Recognition of a glutathione S-transferase by a helical minibinder

A tryptophan, with its broad indole ring, is the landmark of the site examined here on a glutathione S-transferase from Pseudomonadota. The same surface offers a histidine, several leucines and tyrosines, and a pair of adjacent glutamates. The binder is a 65-residue miniprotein that meets it with two helices joined by a long loop.

Target sequence: MIDLYYAPTPNGHKITLFLEEAELAYRLIRVDIGKGEQFHPQFLAISPNNKVPAIVDHMPADGGAPLSVFESGAILLYLAEKSGKLLSGELRERYVTLQWLFWQVGGLGPMLGQNQHFSHSAPQTVPYAIERFQVETQRLYGVLNQRLGCSPWLGGDHYSIADIAAWPWGELPCPTAYRSGELSGGAQLV

Starting binder sequence: QEDEREEMKLIVRKYRDEFRKAMPPIRRSRSGSSSSGAVADPFSRLFRIDRRMSKDMDELLEEEQ

Modelled complex:
Amino acid sequence: MIDLYYAPTPNGHKITLFLEEAELAYRLIRVDIGKGEQFHPQFLAISPNNKVPAIVDHMPADGGAPLSVFESGAILLYLAEKSGKLLSGELRERYVTLQWLFWQVGGLGPMLGQNQHFSHSAPQTVPYAIERFQVETQRLYGVLNQRLGCSPWLGGDHYSIADIAAWPWGELPCPTAYRSGELSGGAQLV
Amino acid sequence: QEDEREEMKLIVRKYRDEFRKAMPPIRRSRSGSSSSGAVADPFSRLFRIDRRMSKDMDELLEEEQ
Repeated sequence: MIDLYYAPTPNGHKITLFLEEAELAYRLIRVDIGKGEQFHPQFLAISPNNKVPAIVDHMPADGGAPLSVFESGAILLYLAEKSGKLLSGELRERYVTLQWLFWQVGGLGPMLGQNQHFSHSAPQTVPYAIERFQVETQRLYGVLNQRLGCSPWLGGDHYSIADIAAWPWGELPCPTAYRSGELSGGAQLV
Repeated sequence: QEDEREEMKLIVRKYRDEFRKAMPPIRRSRSGSSSSGAVADPFSRLFRIDRRMSKDMDELLEEEQ
């Protein structure tokens, strides 16, 4: 049984999709970000970075005490290893998937988050920061677009945790350069 | 609360099913056999599924006053 500490965020949706695809038994536990529940001591004990998602696995493979994991990339990797699904055991394919997983969690996600912050949430307009993060967002979506033009899946020849990590990161309310700056046209996303 | 957890799971399953329906066209399109890459952008369709899921989930969770 896996407890998923959840709020409706792109990072949380990586984990809900994985759990359903792998057919793992799980329970959703709401963390109300608006009420500050991410700062409650019981949650900080499993997610010291005070962010969702986080999991507790009550039946870890080593037969030991319940195991908690935070960071959506680490959670995806843990669950893929536990289930034997959506990550290759073969060295070369595994590391193609892992490099794109880490690209998403270390680059695409954080930089799109900064772009959203400075474009919409910041308490004052900071033009240099807005431009800097828009340029970086455009660069990252260019890398993604080029990869999807030459690989069947983001993480290689098979559907994997790299694809699961990337898919929710099109949720930004302001269209990014990949979706609307290439607007061209047709990619009207609502 | 347990009722809220069950309703959240129903929403999760609804959108996993929508994701699965979107995947086969995306896989065929990304093979390069489709006529237009822009129309076949796999992340555009999946992004819309994620946005609808978030909206449905927010509406469920907002019903506490």

In the starting complex, the target's tryptophan, W167, is surrounded by binder residues F19, F43, L46, I49 and D50. The binder's first helix runs from the target strand bearing Y26 to R30 past the glutamates E20 and E21, while its second helix crosses target H13. Every structure described here is computed, and every effect on binding is a model's assessment of the predicted interface, not a measurement. Each variant is made from, and compared with, the best design so far, called the current lead.

1. The mutation F47S, in the binder's second helix, is predicted to be beneficial. The phenylalanine rests against target G170, E171 and L189. Serine gives up L189, keeps the other two and forms a hydrogen bond to the backbone of E171. Next door, binder R48 gains a salt bridge to that glutamate, while binder R30 leaves target P152. A smaller side chain may let the helix settle more comfortably against this target loop. The variant becomes the current lead.

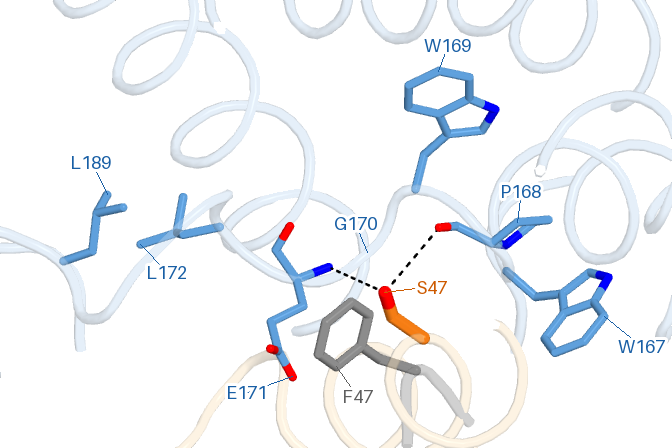
F47S, with the old side chain in gray, the new one in orange and target residues, including G170, E171 and L189, in blue. Dashes in these pictures mark polar contacts in a single prediction; the text follows the consensus of the predictions, so the two can differ.

2. M53R, farther along the second helix, is expected to hurt badly. The methionine lies against target H13, and with arginine in its place the model finds no reliable way to dock the binder. There are thus no new contacts to inspect, but a charged guanidinium group is plausibly a poor substitute for a flexible, nonpolar side chain in a partly enclosed space. M53 stays.

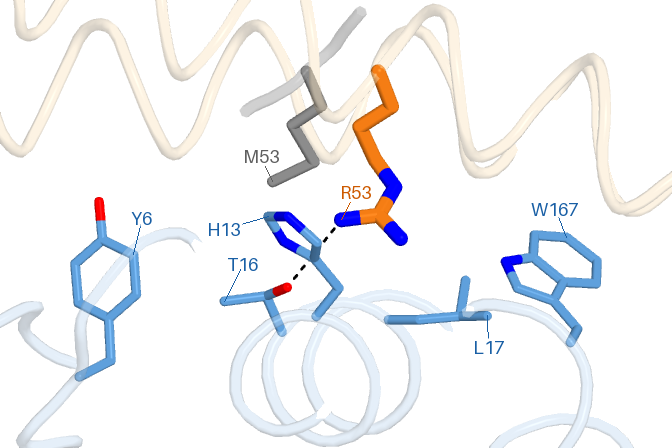
M53R beside target Y6, H13, T16, L17 and W167.

3. Together, F43V and R48N in the second helix are predicted to be very harmful. In the current lead, F43 spans target L148, A166, W167 and G170, and R48 pairs with target E171. The variant has no well-defined binding mode. Valine may be too short to cover the hydrophobic patch, and asparagine cannot form a salt bridge, but the damage cannot be divided between them. Neither is kept.

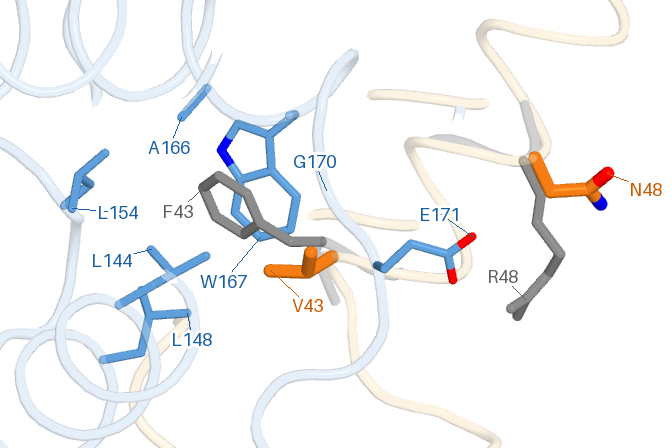
F43V and R48N, with target L148, A166, W167, G170 and E171.

4. In the first helix, R16L is predicted to be strongly deleterious. The arginine lies along target E20 and forms a salt bridge with target E21, whereas the leucine variant cannot be placed on the target with confidence. Leucine can imitate the hydrocarbon stem of arginine but not its charged tip, which this acidic patch appears to need. The current lead stands.

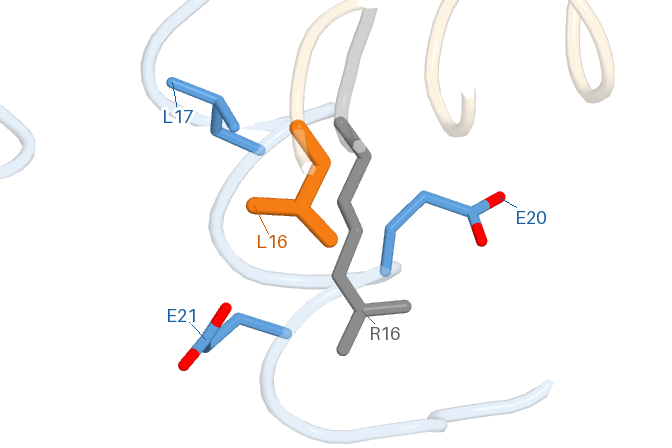
R16L near target L17, E20 and E21.

5. A variant combining R5Q in the first helix with F43W in the second is expected to help. Glutamine preserves the arginine's contacts with target R27 and L28, including a hydrogen bond to the L28 backbone, and removes a positive charge from beside R27. Tryptophan covers target L148, A166, W167 and G170 as phenylalanine does, but with a larger ring. Less repulsion, fuller packing or both could explain the gain, which comes even though binder S47 loses its hydrogen bond and binder R48 its salt bridge to target E171. Both mutations pass into the current lead.

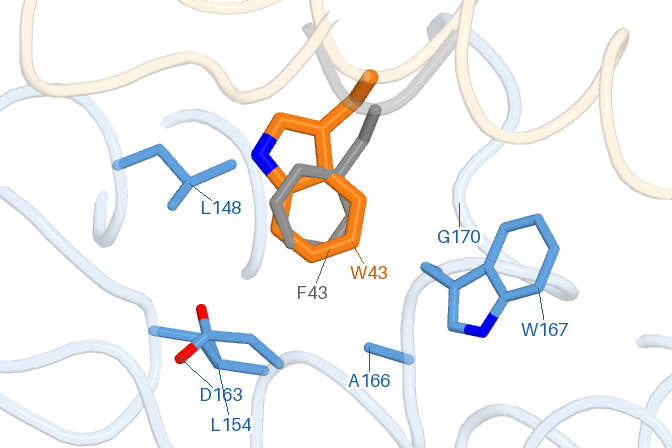
F43W among target L148, D163, A166, W167 and G170.

6. K9R and R20K, both in the first helix, are predicted to be highly harmful as a pair. In the current lead, K9 lies against target Y26 and hydrogen-bonds to its backbone, while R20 forms a salt bridge with target E21. Both exchanges conserve charge, yet no dependable complex emerges. Reach and hydrogen-bond geometry may therefore matter at one or both positions. The pair is discarded.

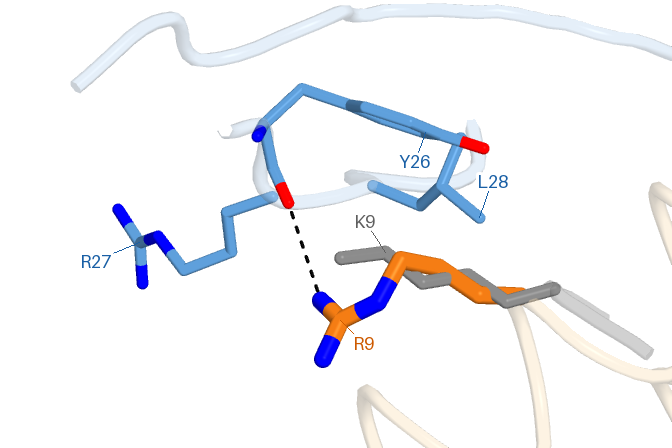
K9R alongside target Y26, R27 and L28.

7. Adding a hydroxyl group to the first helix through F19Y is expected to hurt severely. The phenylalanine nestles among target L17, Y159 and W167. In the variant the binder shifts, and the tyrosine meets target H13 and P168 instead. Binder R16 parts from target L17, binder I49 from target W167, and binder R20 loses its salt bridge to target E21. The original niche probably lacks either room or a polar partner for the hydroxyl. F19 is retained.

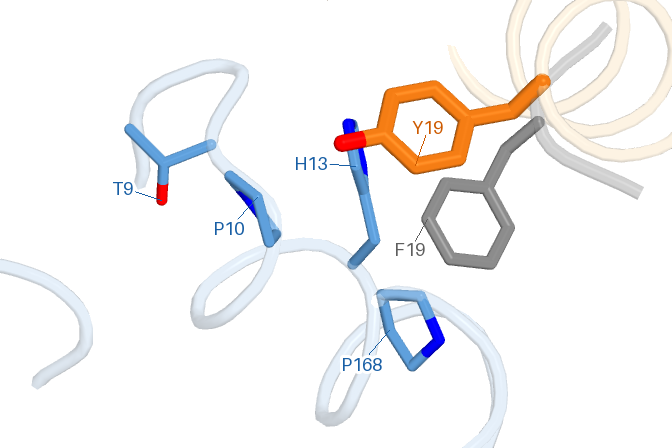
F19Y, with the old binder laid onto the new pose, near target T9, P10, H13 and P168.

8. S35A, in the binder's long loop, is predicted to be neutral. Neither serine nor alanine makes a lasting contact with the target, so there is little for the hydroxyl to contribute. Binder W43 loses its contact with target G170 at no evident cost. The current lead is unchanged.

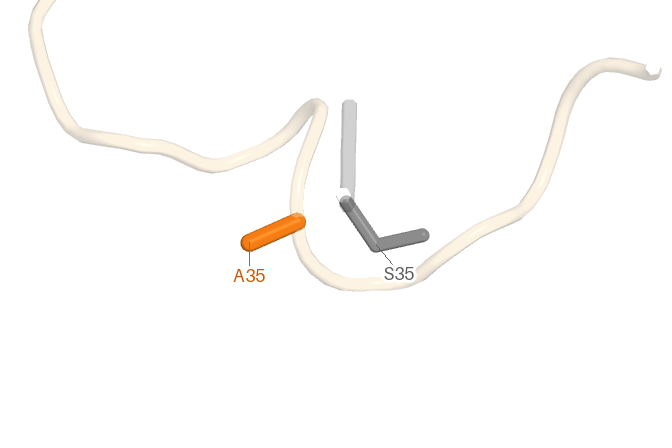
S35A in the binder's loop, with no target residue close enough to be drawn.

9. For S54F, in the second helix, the predicted effect is strongly deleterious. The serine only grazes target P8, T9 and H13, and phenylalanine leaves the binder without a credible docked position. Light contact need not mean that a cavity is waiting to be filled: the gap here may simply be too narrow for a ring. Serine remains.

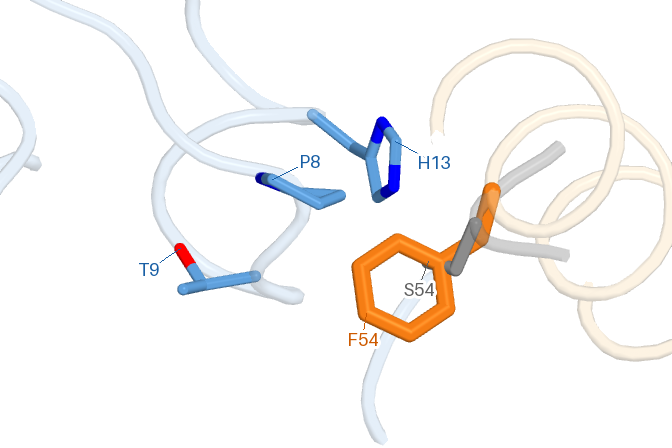
S54F facing target P8, T9 and H13.

10. Pairing K9R in the first helix with D50T in the second is predicted to be very harmful. Arginine reproduces the lysine's contacts with target Y26. Threonine still touches target W167 and P168 but lacks the aspartate's hydrogen bond to target H13. The binder moves, its S54 takes up a hydrogen bond to H13, its R16 loses a salt bridge to target E20, and its M23 leaves target Y159. These contacts cast more suspicion on D50T, although the variant cannot separate the two mutations. Neither is carried forward.

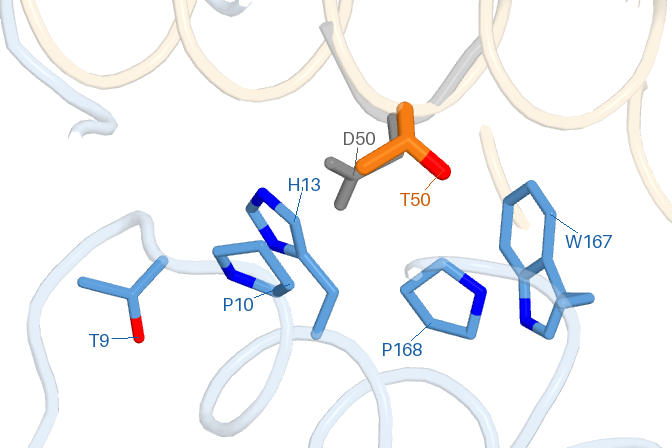
D50T with target T9, P10, H13, W167 and P168.

11. The loop mutation P25D is predicted to be harmless, though no improvement. Neither residue engages the target steadily. Elsewhere, binder R30 regains target P152 and binder R16 loses a hydrogen bond to the backbone of target E20. As at position 35, the loop seems tolerant where it lies clear of the interface. The current lead keeps its proline.

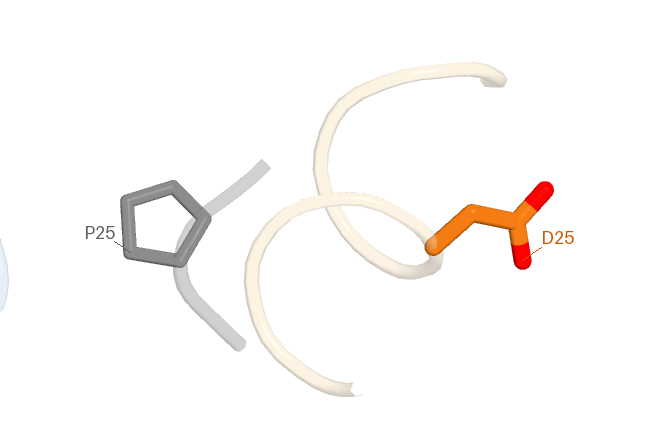
P25D, with the old binder laid onto the new pose and no target residue near enough to be drawn.

12. R16L combined with R20K, one turn apart on the first helix, is expected to hurt greatly. Leucine still touches target L17, E20 and E21, but the arginine's salt bridge and backbone hydrogen bond to E20 are gone. Lysine maintains the salt bridge to E21. The binder shifts, gaining a hydrogen bond from its S54 to target H13 but losing the contact of its S47 with target E171 and the backbone hydrogen bond of its L61 to target R30. Read with variant 4, this suggests that nonpolar contact alone is not enough at position 16, while the effect of R20K by itself stays unknown. Both are dropped.

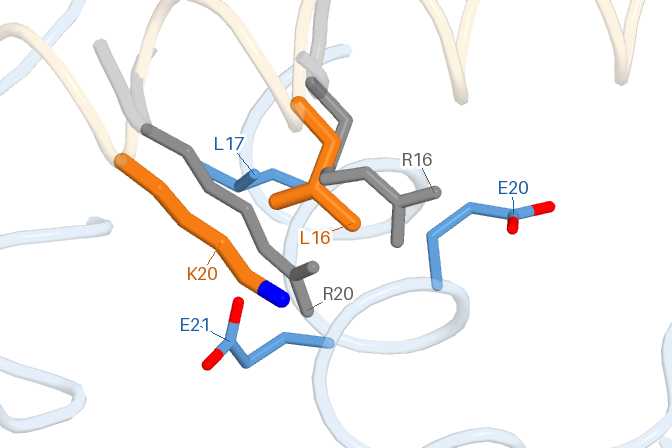
R16L and R20K opposite target L17, E20 and E21.

13. S54R, in the second helix, is predicted to be severely deleterious. Where serine brushes target P8, T9 and H13, arginine yields no trustworthy complex. An aromatic and a charged side chain now give the same result at this position, which points to their shared bulk as the likely cause. The current lead stands.

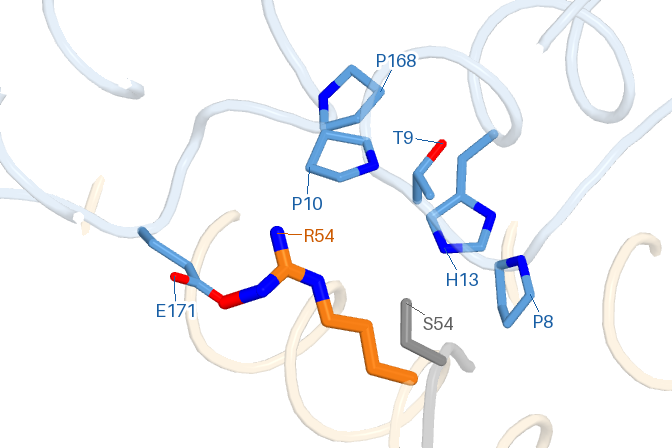
S54R near target P8, T9, P10, H13, P168 and E171.

14. Removing a side chain from the second helix, S47G, is predicted to be helpful. In the current lead the serine touches target E171 but no longer hydrogen-bonds to it. Glycine merely skims target W167, P168, G170 and E171, and binder R48 comes to lie against E171. Some contacts lapse: binder M23 with target Y159, binder W43 with target G170, and the hydrogen bond from binder R16 to the target's E20 backbone. Glycine usually destabilizes a helix, but the progression from phenylalanine through serine to glycine suggests that clearance matters more here. This variant becomes the current lead.

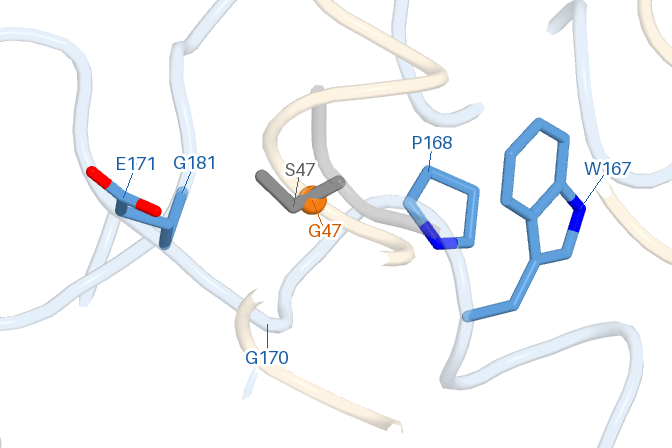
S47G beside target W167, P168, G170 and E171.

15. On its own, D50T in the second helix is predicted to be harmful. Aspartate hydrogen-bonds to target H13 and touches target W167 and P168, whereas threonine engages only P168, adding a hydrogen bond to its backbone. The binder shifts and trades contacts: its M23 reaches target W167 and its W43 exchanges target D163 for L144 and G170, while its F19 leaves target Y159 and its R48 no longer rests on target E171. Both variants carrying T50 lose this position's bond to H13 and both move, so that bond probably helps hold the helix in register. D50 is kept.

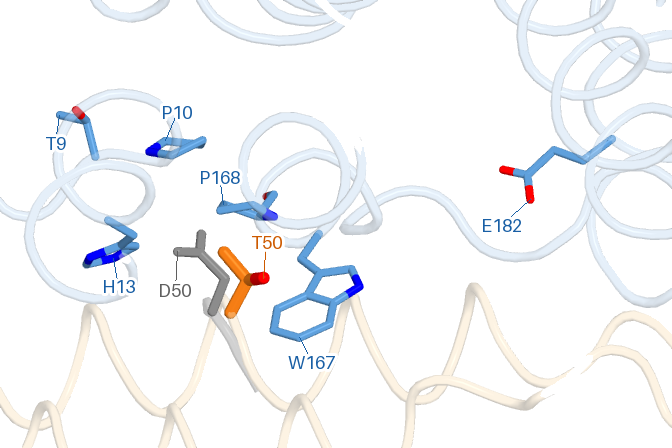
D50T amid target T9, P10, H13, W167, P168 and E182.

16. Q5I, near the start of the first helix, is expected to hurt. Glutamine lies against target R27 and L28 and hydrogen-bonds to the L28 backbone, but isoleucine hardly reaches L28. Binder M8 gains a contact with target Y6, while binder R13 and R48 lose their packing against target E20 and E171, respectively, and binder L61 loses its backbone hydrogen bond to target R30. The target's strand seems better served by a long side chain with a polar tip than by a branched hydrocarbon. Glutamine stays.

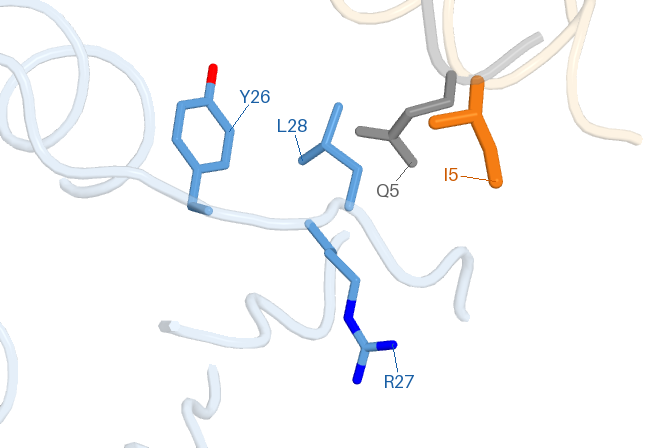
Q5I next to target Y26, R27 and L28.

The best design overall is variant 14. It differs from the start by R5Q, F43W and F47G, has a confidently modelled interface, and is predicted to bind far better than the starting design.

Final binder sequence: QEDEQEEMKLIVRKYRDEFRKAMPPIRRSRSGSSSSGAVADPWSRLGRIDRRMSKDMDELLEEEQ

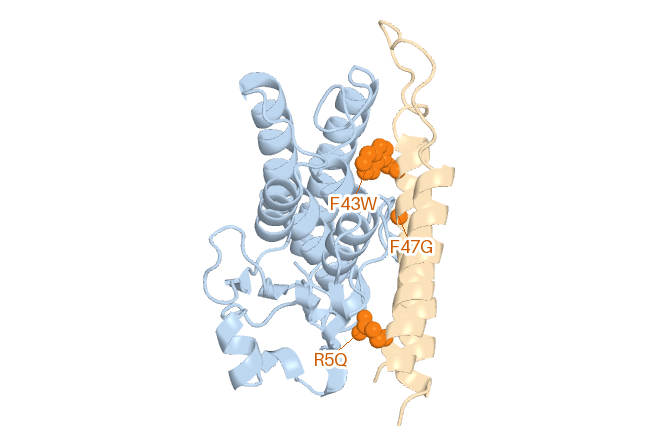
The whole final complex, with the target in pale blue, the binder in pale orange and the side chains that differ from the start as orange spheres.

The predictions favor a binder that surrounds target W167 with hydrophobic side chains, supplied by F19, W43, L46 and I49, and that lays M53 against target H13. Binder position 19 prefers phenylalanine to tyrosine. A large aromatic ring appears to suit position 43, although it is only ever changed alongside another mutation. Around this core, the favored polar groups are specific: binder D50 for target H13, binder R16 with its neighbors R13 and R20 for target E20 and E21, and binder Q5 and K9 for the backbone of the target's strand.

The predictions also favor small residues where the second helix passes close to the target, with glycine at binder position 47 and serine at 54, and they are indifferent to the mutations tried at loop positions 25 and 35. They advise against bulk at 47 or 54, arginine at 53, a hydroxyl on the ring at 19, threonine at 50, purely nonpolar side chains at 5 or 16, and exchanging lysine and arginine at 9 and 20 together.